Scientist: The target is tetratricopeptide repeat protein 28 from Rotaria magnacalcarata.

Target sequence: MGDYTAALKALQNAYKIQEKTFQEGNQAFASTFSLYGRVYRSLKEYSKALSYFEKCLAIDRKALPEKHPHLGIRYSNIGDVHRLMGDYERALAFHQKALNIQENVKCNPLERATTYMNLGETYREMKDYTTALTYYQK

Starting binder: MKELFESFLKEAEKAKSPVDVIIIFSMFATVVKKKSKSSSDFKEVEKYYQEVMEEFEFLVDEKERQ

Folding the sequences together gives this model.
């Protein structure tokens, strides 16, 4: 079991340092927000996790081309939280956004494989086992 | 400076939990602030920080799966 209290304290310290070091909107903030989102996701505080992942996406969208692989990662993170909340319609939509990037630009094959597995997990939780199996086999 | 950044990433790769990776990230942020005060090239420090931050995200993700 992780000590997420220590993780949050560490992130608060890092954020304060980044505020004094970098201009607002710097991509360093996106990575810090991503780490916040991951911690809150582990704590099952899904609304907070979504808020931080959306902030991360907003920064990356301004700094990166529309089809950049990092945006695929951000969409995948948001989709995963929606899956954990049981909001499967939105989970599928965000994972499809990630896959659309990963199938149309050069990216790490492991990222695409991970997105296929996330889609499989979502369909499995929806009890659509046939569809889930097709994604696990990809 | 590059060697210092790589040293933090090497420690993060050895970490046993995603929490430990995040704690190492916080120590890295402290060191970057200290180095940016000496500030001979803010843009280069900023670029290396970005690259290292992306690696920390990857490592947290990796540790969560173990």
């Amino acid at each position: 079991m992780g000590d997420y209290t220590a993780a949050l304290k560490a992130l608060q310290n890092a954020y304060k340092i980044q505020e004094k070091t970098f201009q607002e909107g710097n991509q360093a903030f996106a990575s810090t927000f991503s780490l916040y989102g991951r911690v809150y996701r582990s704590l099952k505080e899904y609304s907070k996790a979504l808020s931080y992942f959306e902030k991360c996406l907003a920064i990356d969208r301004k700094a990166l081309p529309e089809k950049h692989p990092h945006l695929g990662i951000r969409y995948s993170n948001i989709g995963d939280v929606h899956r954990l909340m049981g909001d499967y319609e939105r989970a599928l939509a965000f994972h499809q956004k990630a896959l659309n990037i990963q199938e149309n630009v050069k990216c790490n094959p492991l990222e695409r494989a991970t997105t296929y597995m996330n889609l499989g997990e979502t369909y499995r939780e929806m009890k659509d086992y046939t569809t889930a199996l097709t994604y696990y086999q990809k | 400076m590059k060697e210092l950044f790589e040293s933090f990433l090497k420690e993060a790769e050895k970490a046993k939990s995603p929490v430990d990776v995040i704690i190492i990230f916080s120590m890295f942020a402290t060191v970057v602030k200290k180095k940016s005060k000496s500030s001979s090239d803010f843009k280069e420090v900023e670029k290396y920080y970005q690259e290292v931050m992306e690696e920390f995200e990857f490592l947290v993700d990796e540790k969560e799966r173990q």

All structures and outcomes here are computed predictions, not measurements.

In the first round, binder T30 grazes target N13 and I17, while K33 rests on I17 near the like charge of K20. Are T30K and K33Y predicted to compromise binding?

Colleague: No, they improve it, and this becomes the reference. K30 packs on target I17, and Y33 covers I17, K20 and T21. Replacing a repelled charge with a broad ring plausibly helps, though neither replacement is tested alone.

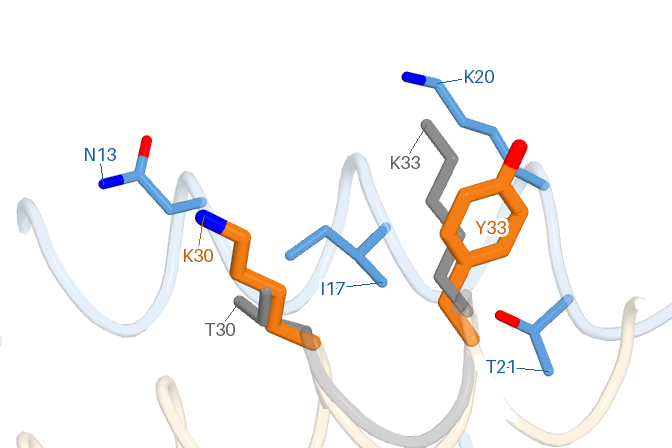
K33Y and T30K by target I17, K20 and T21, with old side chains gray, new ones orange and target residues blue. Here and below, any dashes link polar atoms that lie close in one sampled model; the text counts only contacts that most of the models share.

Scientist: Binder I23 skims target A6 and A10. E57 hydrogen-bonds to target S31 and S34 and forms salt bridges with R38 and R74. What do I23E and E57K do to the complex's modelled strength?

Colleague: They weaken it, so the reference stays. E23 remains peripheral, but K57 loses those polar bonds and puts a positive charge near target R74. The charge reversal is the likelier cause.

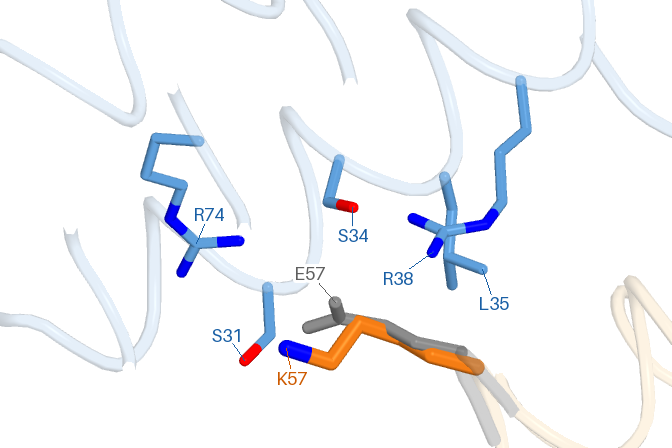
E57K with target S31, S34, R38 and R74.

Scientist: Binder I22 sits against target A7 and L11. What would you expect from I22K?

Colleague: Expect much weaker binding; no reliable bound arrangement emerges. Lysine probably pays heavily for bringing its charge into a hydrophobic patch. We keep isoleucine.

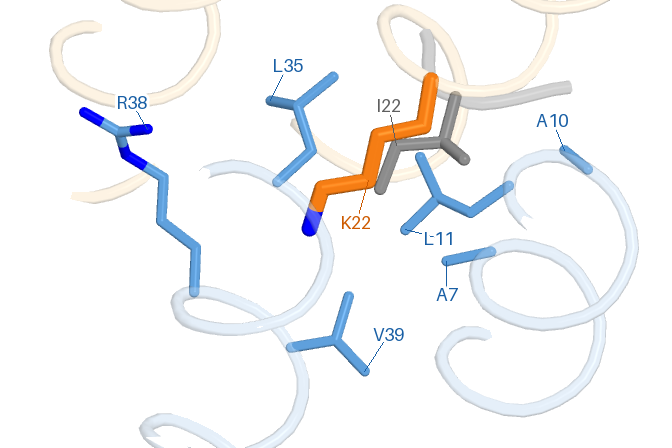
I22K near target A7, A10 and L11.

Scientist: Binder K10 has no stable target contact, and D61 pairs with target R38 and R41. Do K10E and D61E weaken the predicted interaction?

Colleague: No, it is essentially unaffected, and neither is kept. E10 makes no lasting contact either. E61 holds the bridge to target R38 but loses R41, while binder E64 picks up R38. The acids seem able to trade partners.

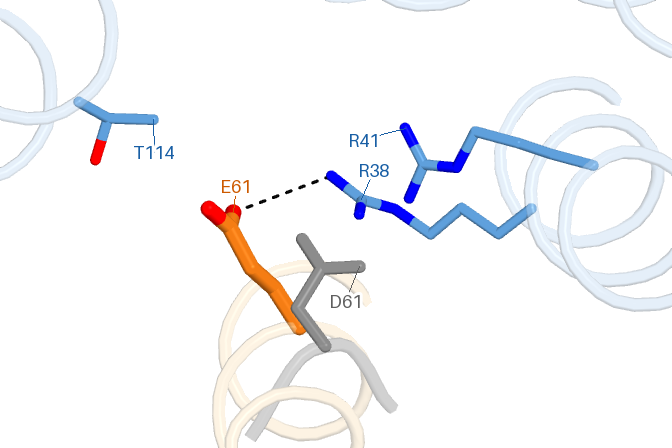
D61E beside target R38 and R41.

Scientist: Binder E46 touches target F22 and N26, E54 hydrogen-bonds to H70, and E64 engages R41 and S42. Do E46K, E54L and E64P compromise modelled binding?

Colleague: No, they match the reference, which stands. K46 and P64 have no steady partners, while L54 packs on target H70 and I73. That packing may offset the lost polar bonds, or those bonds may matter little.

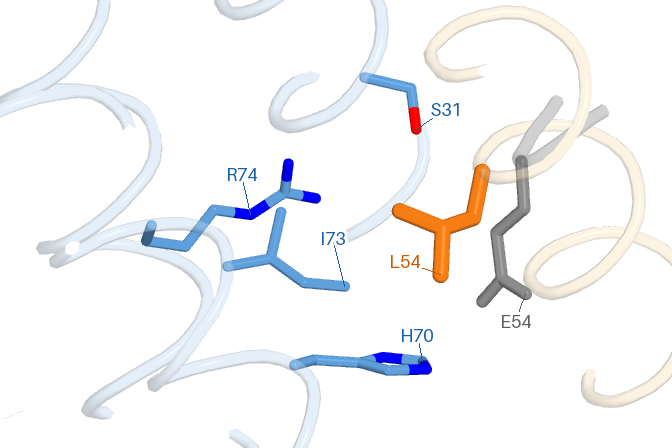
E54L near target H70 and I73.

Scientist: Binder V19, early in the second helix, lies on target D3, Y4 and A7. What does V19F do to the predicted strength?

Colleague: It weakens the complex and is dropped. F19 keeps those neighbors and also reaches target V39, so the contacts don't explain the loss.

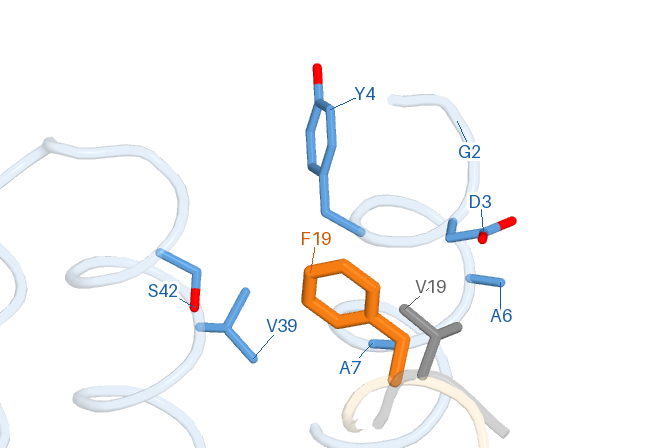
V19F among target D3, Y4, A7 and V39.

Scientist: Binder S26 hydrogen-bonds to the backbone of target A10, and Y33 covers I17, K20 and T21. What would you expect from S26V with Y33M?

Colleague: Expect far weaker binding, with no dependable placement of the binder. Valine cannot make serine's hydrogen bond and branches close to the backbone, while methionine lacks tyrosine's flat face. Either could be responsible, and we keep neither.

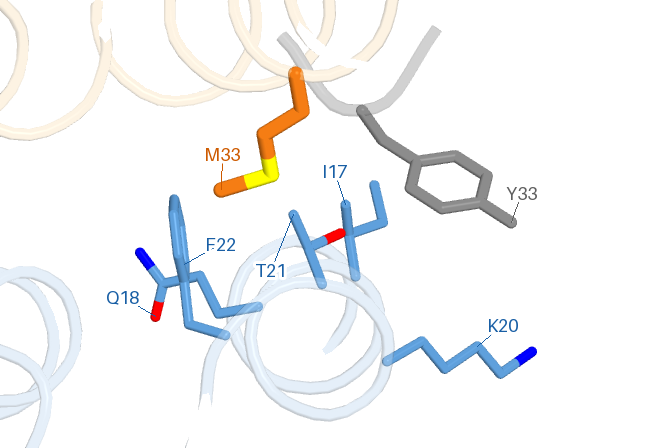
Y33M near target I17, K20 and T21.

Scientist: Binder F25 packs on target L11, A14 and L35, S26 on A10, and K30 on I17. Do F25L, S26L and K30R weaken the computed interaction?

Colleague: No, it is about the same, so the reference holds. L25 only brushes target A14 and L35, but L26 spreads over A10, N13 and A14, perhaps compensating. R30 stays on I17. Serine's hydrogen bond appears dispensable in this combination.

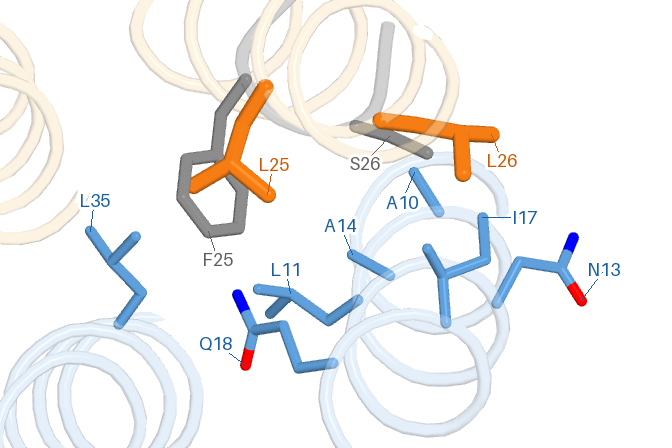
S26L and F25L with target A10, L11, A14 and L35.

Scientist: Binder P18 just reaches target Y4, and K30 leans on I17. Do P18S and K30R compromise predicted binding?

Colleague: No, they match the reference and are set aside. S18 is equally marginal, and R30 still meets target I17, probably because arginine, like lysine, has a long nonpolar stem.

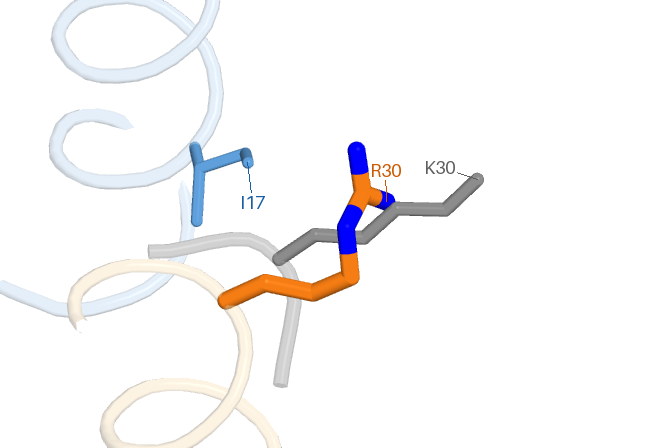
K30R beside target I17.

Scientist: Binder V32 makes glancing contact with target T21 and F22. What does V32I do to the modelled strength?

Colleague: Nothing notable, and valine stays. I32 finds no steady partner despite its extra carbon, suggesting that this position contributes little.

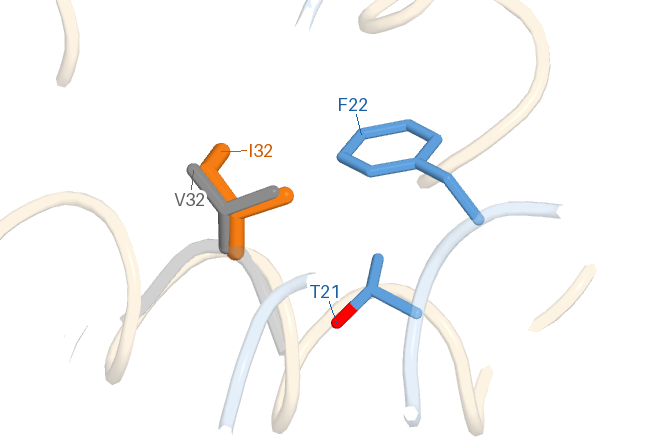
V32I near target T21 and F22.

Scientist: Binder F25 rests on target L11, A14 and L35, and E54 hydrogen-bonds to H70. What would you expect from F25Y and E54F?

Colleague: Expect much stronger binding; this is the new reference. Y25 keeps the old packing, extends to target S31 and T32, and hydrogen-bonds to Q18 and to T32, including its backbone. F54 lies on target H70 and I73. Tyrosine seems to suit a hydrophobic site with polar partners within reach, though the gain belongs to the pair.

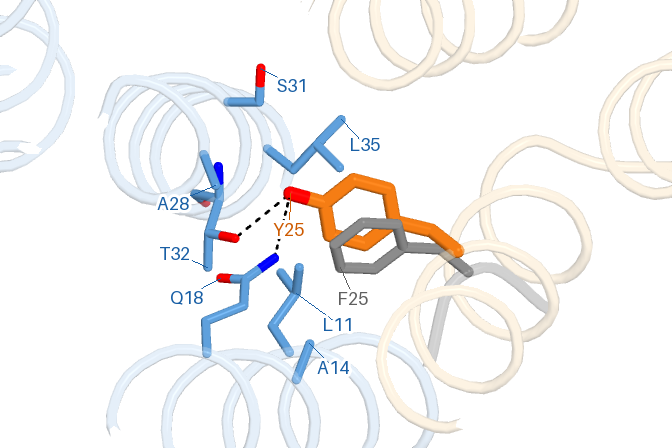
F25Y among target L11, A14, Q18, T32 and L35.

Scientist: Binder M53 touches target A28 and S31, and F54 touches H70 and I73. Do M53L and F54Q weaken the predicted interaction?

Colleague: No, it is essentially unaffected, and we keep the reference. L53 has the same partners as methionine, while Q54 retains only target H70. Losing that ring without a clear cost hints that Y25 supplied much of the previous gain.

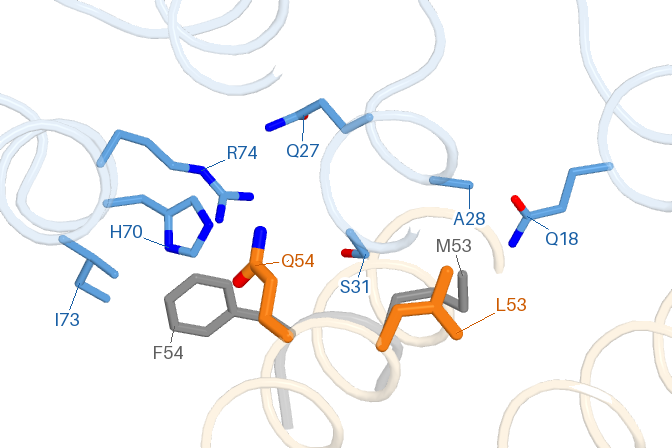
F54Q and M53L with target A28, S31, H70 and I73.

Scientist: Binder V19 contacts target D3, Y4 and A7, while Y49 packs on F22 and A28. Do V19F and Y49F compromise computed binding?

Colleague: No, they match the reference and aren't adopted. F19 keeps valine's partners. F49 loses steady contact, but binder V32 and M53 now meet target F22. V19F alone hurt the earlier reference, so its effect seems to depend on context.

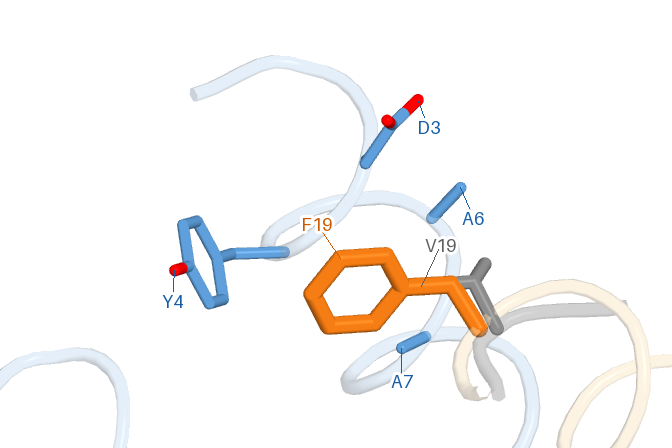
V19F beside target D3, Y4 and A7.

Scientist: Binder K30 packs on target I17, and R65 grazes T114. What do K30I and R65M do to the predicted strength?

Colleague: They weaken it, so both are dropped. I30 hardly reaches target I17, and M65 has no stable contact. Position 30 may need length more than hydrophobicity, although R65M could share the blame.

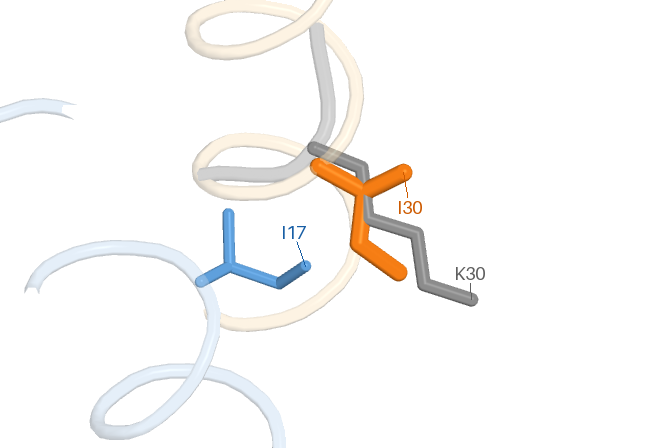
K30I beside target I17.

Scientist: Binder M53, in the third helix, lies against target A28 and S31. What would you expect from M53F alone?

Colleague: Expect stronger binding, probably, and it becomes the reference. F53 keeps target A28 and trades S31 for F22, which binder Y49 lets go. Packing one aromatic ring against another plausibly explains the gain.

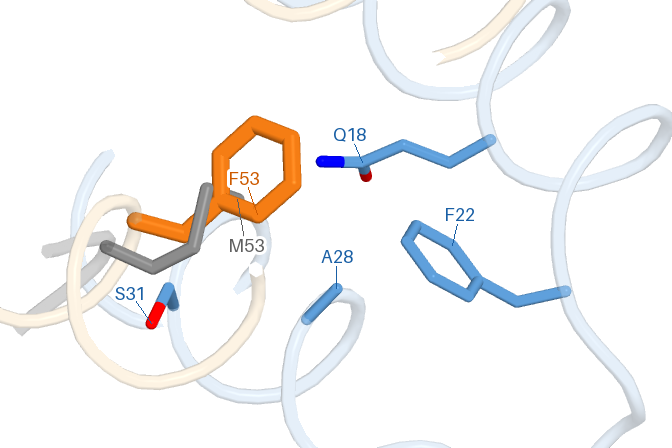
M53F with target F22, A28 and S31.

Scientist: Binder Q50 hydrogen-bonds to target N26, and F53 packs on F22 and A28. Do Q50P and F53Y weaken the modelled interaction?

Colleague: Yes, they do, and the reference stays. Y53 keeps its partners and adds target S31, but P50 loses N26 and only skims Q27. Proline also tends to disrupt helices, making it the likelier cause, though the two aren't separated.

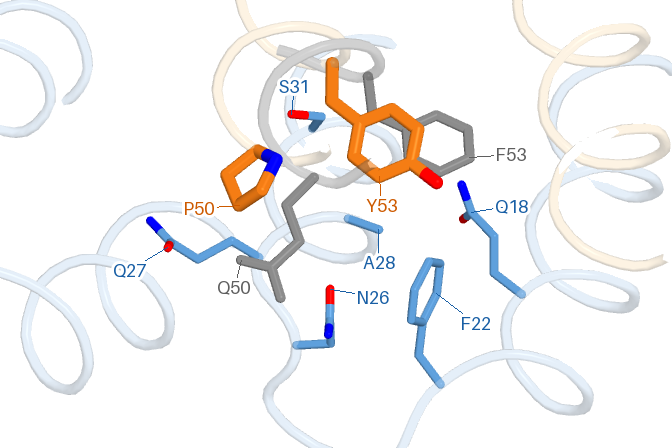
F53Y and Q50P near target F22, N26, Q27 and A28.

Scientist: Binder V45 has no regular contact with the target. Does V45S compromise predicted binding?

Colleague: No, it matches the reference and isn't retained. S45 makes no steady contact either, which probably explains the indifference.

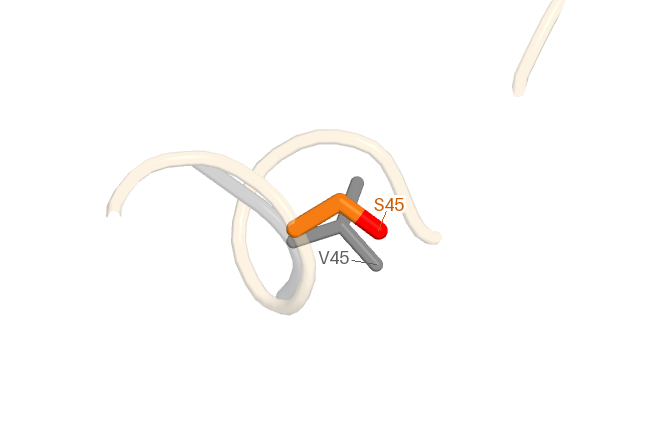
V45S, with no target residue close enough to draw.

Scientist: Binder I23 grazes target A10, Q50 hydrogen-bonds to N26, and D61 pairs with R38. What do I23E, Q50N and D61E do to the computed strength?

Colleague: They strengthen it, giving a new reference. E23 brushes target A6 and A10, N50 still bonds to N26, and E61 still pairs with R38. Such similar contacts don't explain the gain, and no single replacement can take credit.

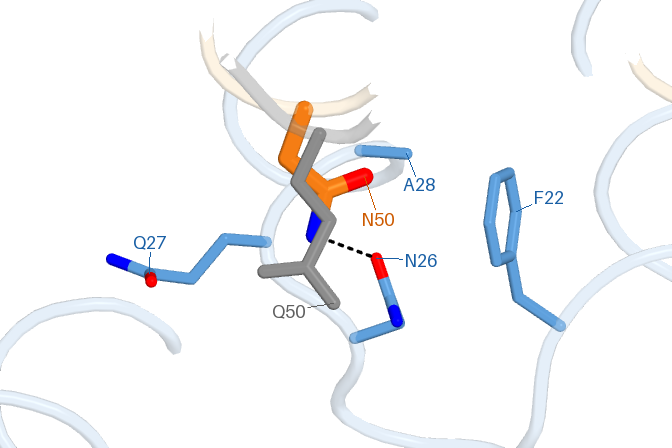
Q50N near target N26 and Q27.

Scientist: Binder F42 packs on target T21 and F22, and N50 hydrogen-bonds to N26. What would you expect from F42Y and N50G?

Colleague: Expect weaker binding, likely, so neither is kept. Y42 exchanges its packing for a hydrogen bond to the backbone of target T21. G50 loses target N26 and bonds backbone to backbone with A28. The new bonds may not repay the lost packing and glycine's tendency to loosen a helix.

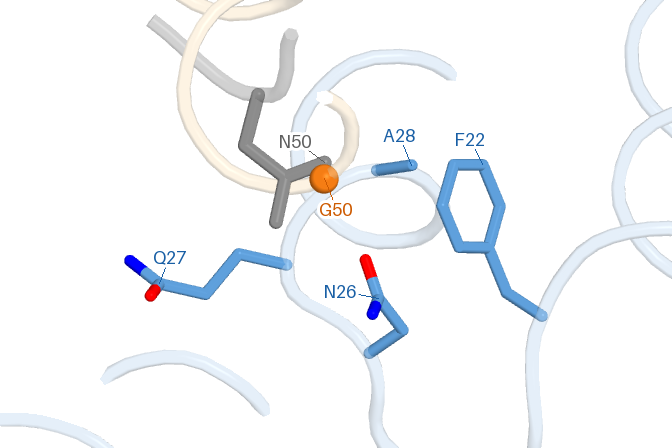
N50G near target N26 and A28.

Scientist: Which design is best overall?

Colleague: The one carrying I23E, F25Y, T30K, K33Y, Q50N, M53F, E54F and D61E. It is predicted to bind far better than the start, with a confidently modelled interface.

Final binder: MKELFESFLKEAEKAKSPVDVIEIYSMFAKVVYKKSKSSSDFKEVEKYYNEVFFEFEFLVEEKERQ

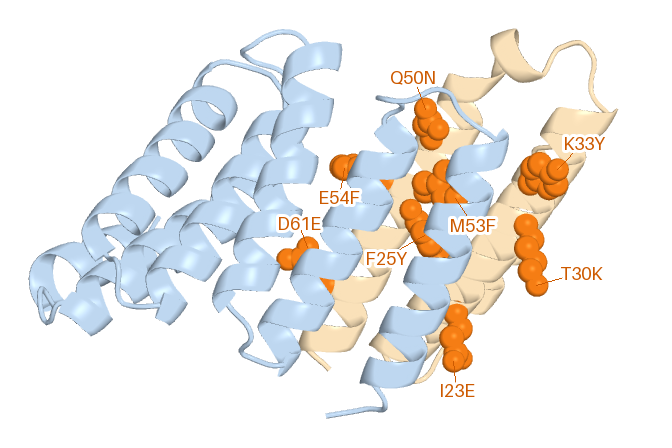
The final complex, with the target pale blue, the binder pale orange and side chains that differ from the start as orange spheres.

Scientist: What does this target want from a binder?

Colleague: Along the binder's second helix, the predictions favor compact hydrophobic residues at 19 and 22 against target Y4, A7 and L11. They favor tyrosine at 25, packing on target L11, A14 and L35 while bonding to Q18 and T32. A long side chain at 30 and tyrosine at 33 suit the surface around target I17.

Along the third helix, they favor phenylalanines at 42 and 53 against target F22, and an amide at 50 for N26. Acids at 57, 61 and 64 complement target R74, R38 and R41, while position 54 is fairly tolerant.

The clearest thing to avoid is lysine at 22. With less certainty, because they came in pairs, the predictions also disfavor a positive charge at 57, proline or glycine at 50, isoleucine at 30, and valine at 26 combined with methionine at 33.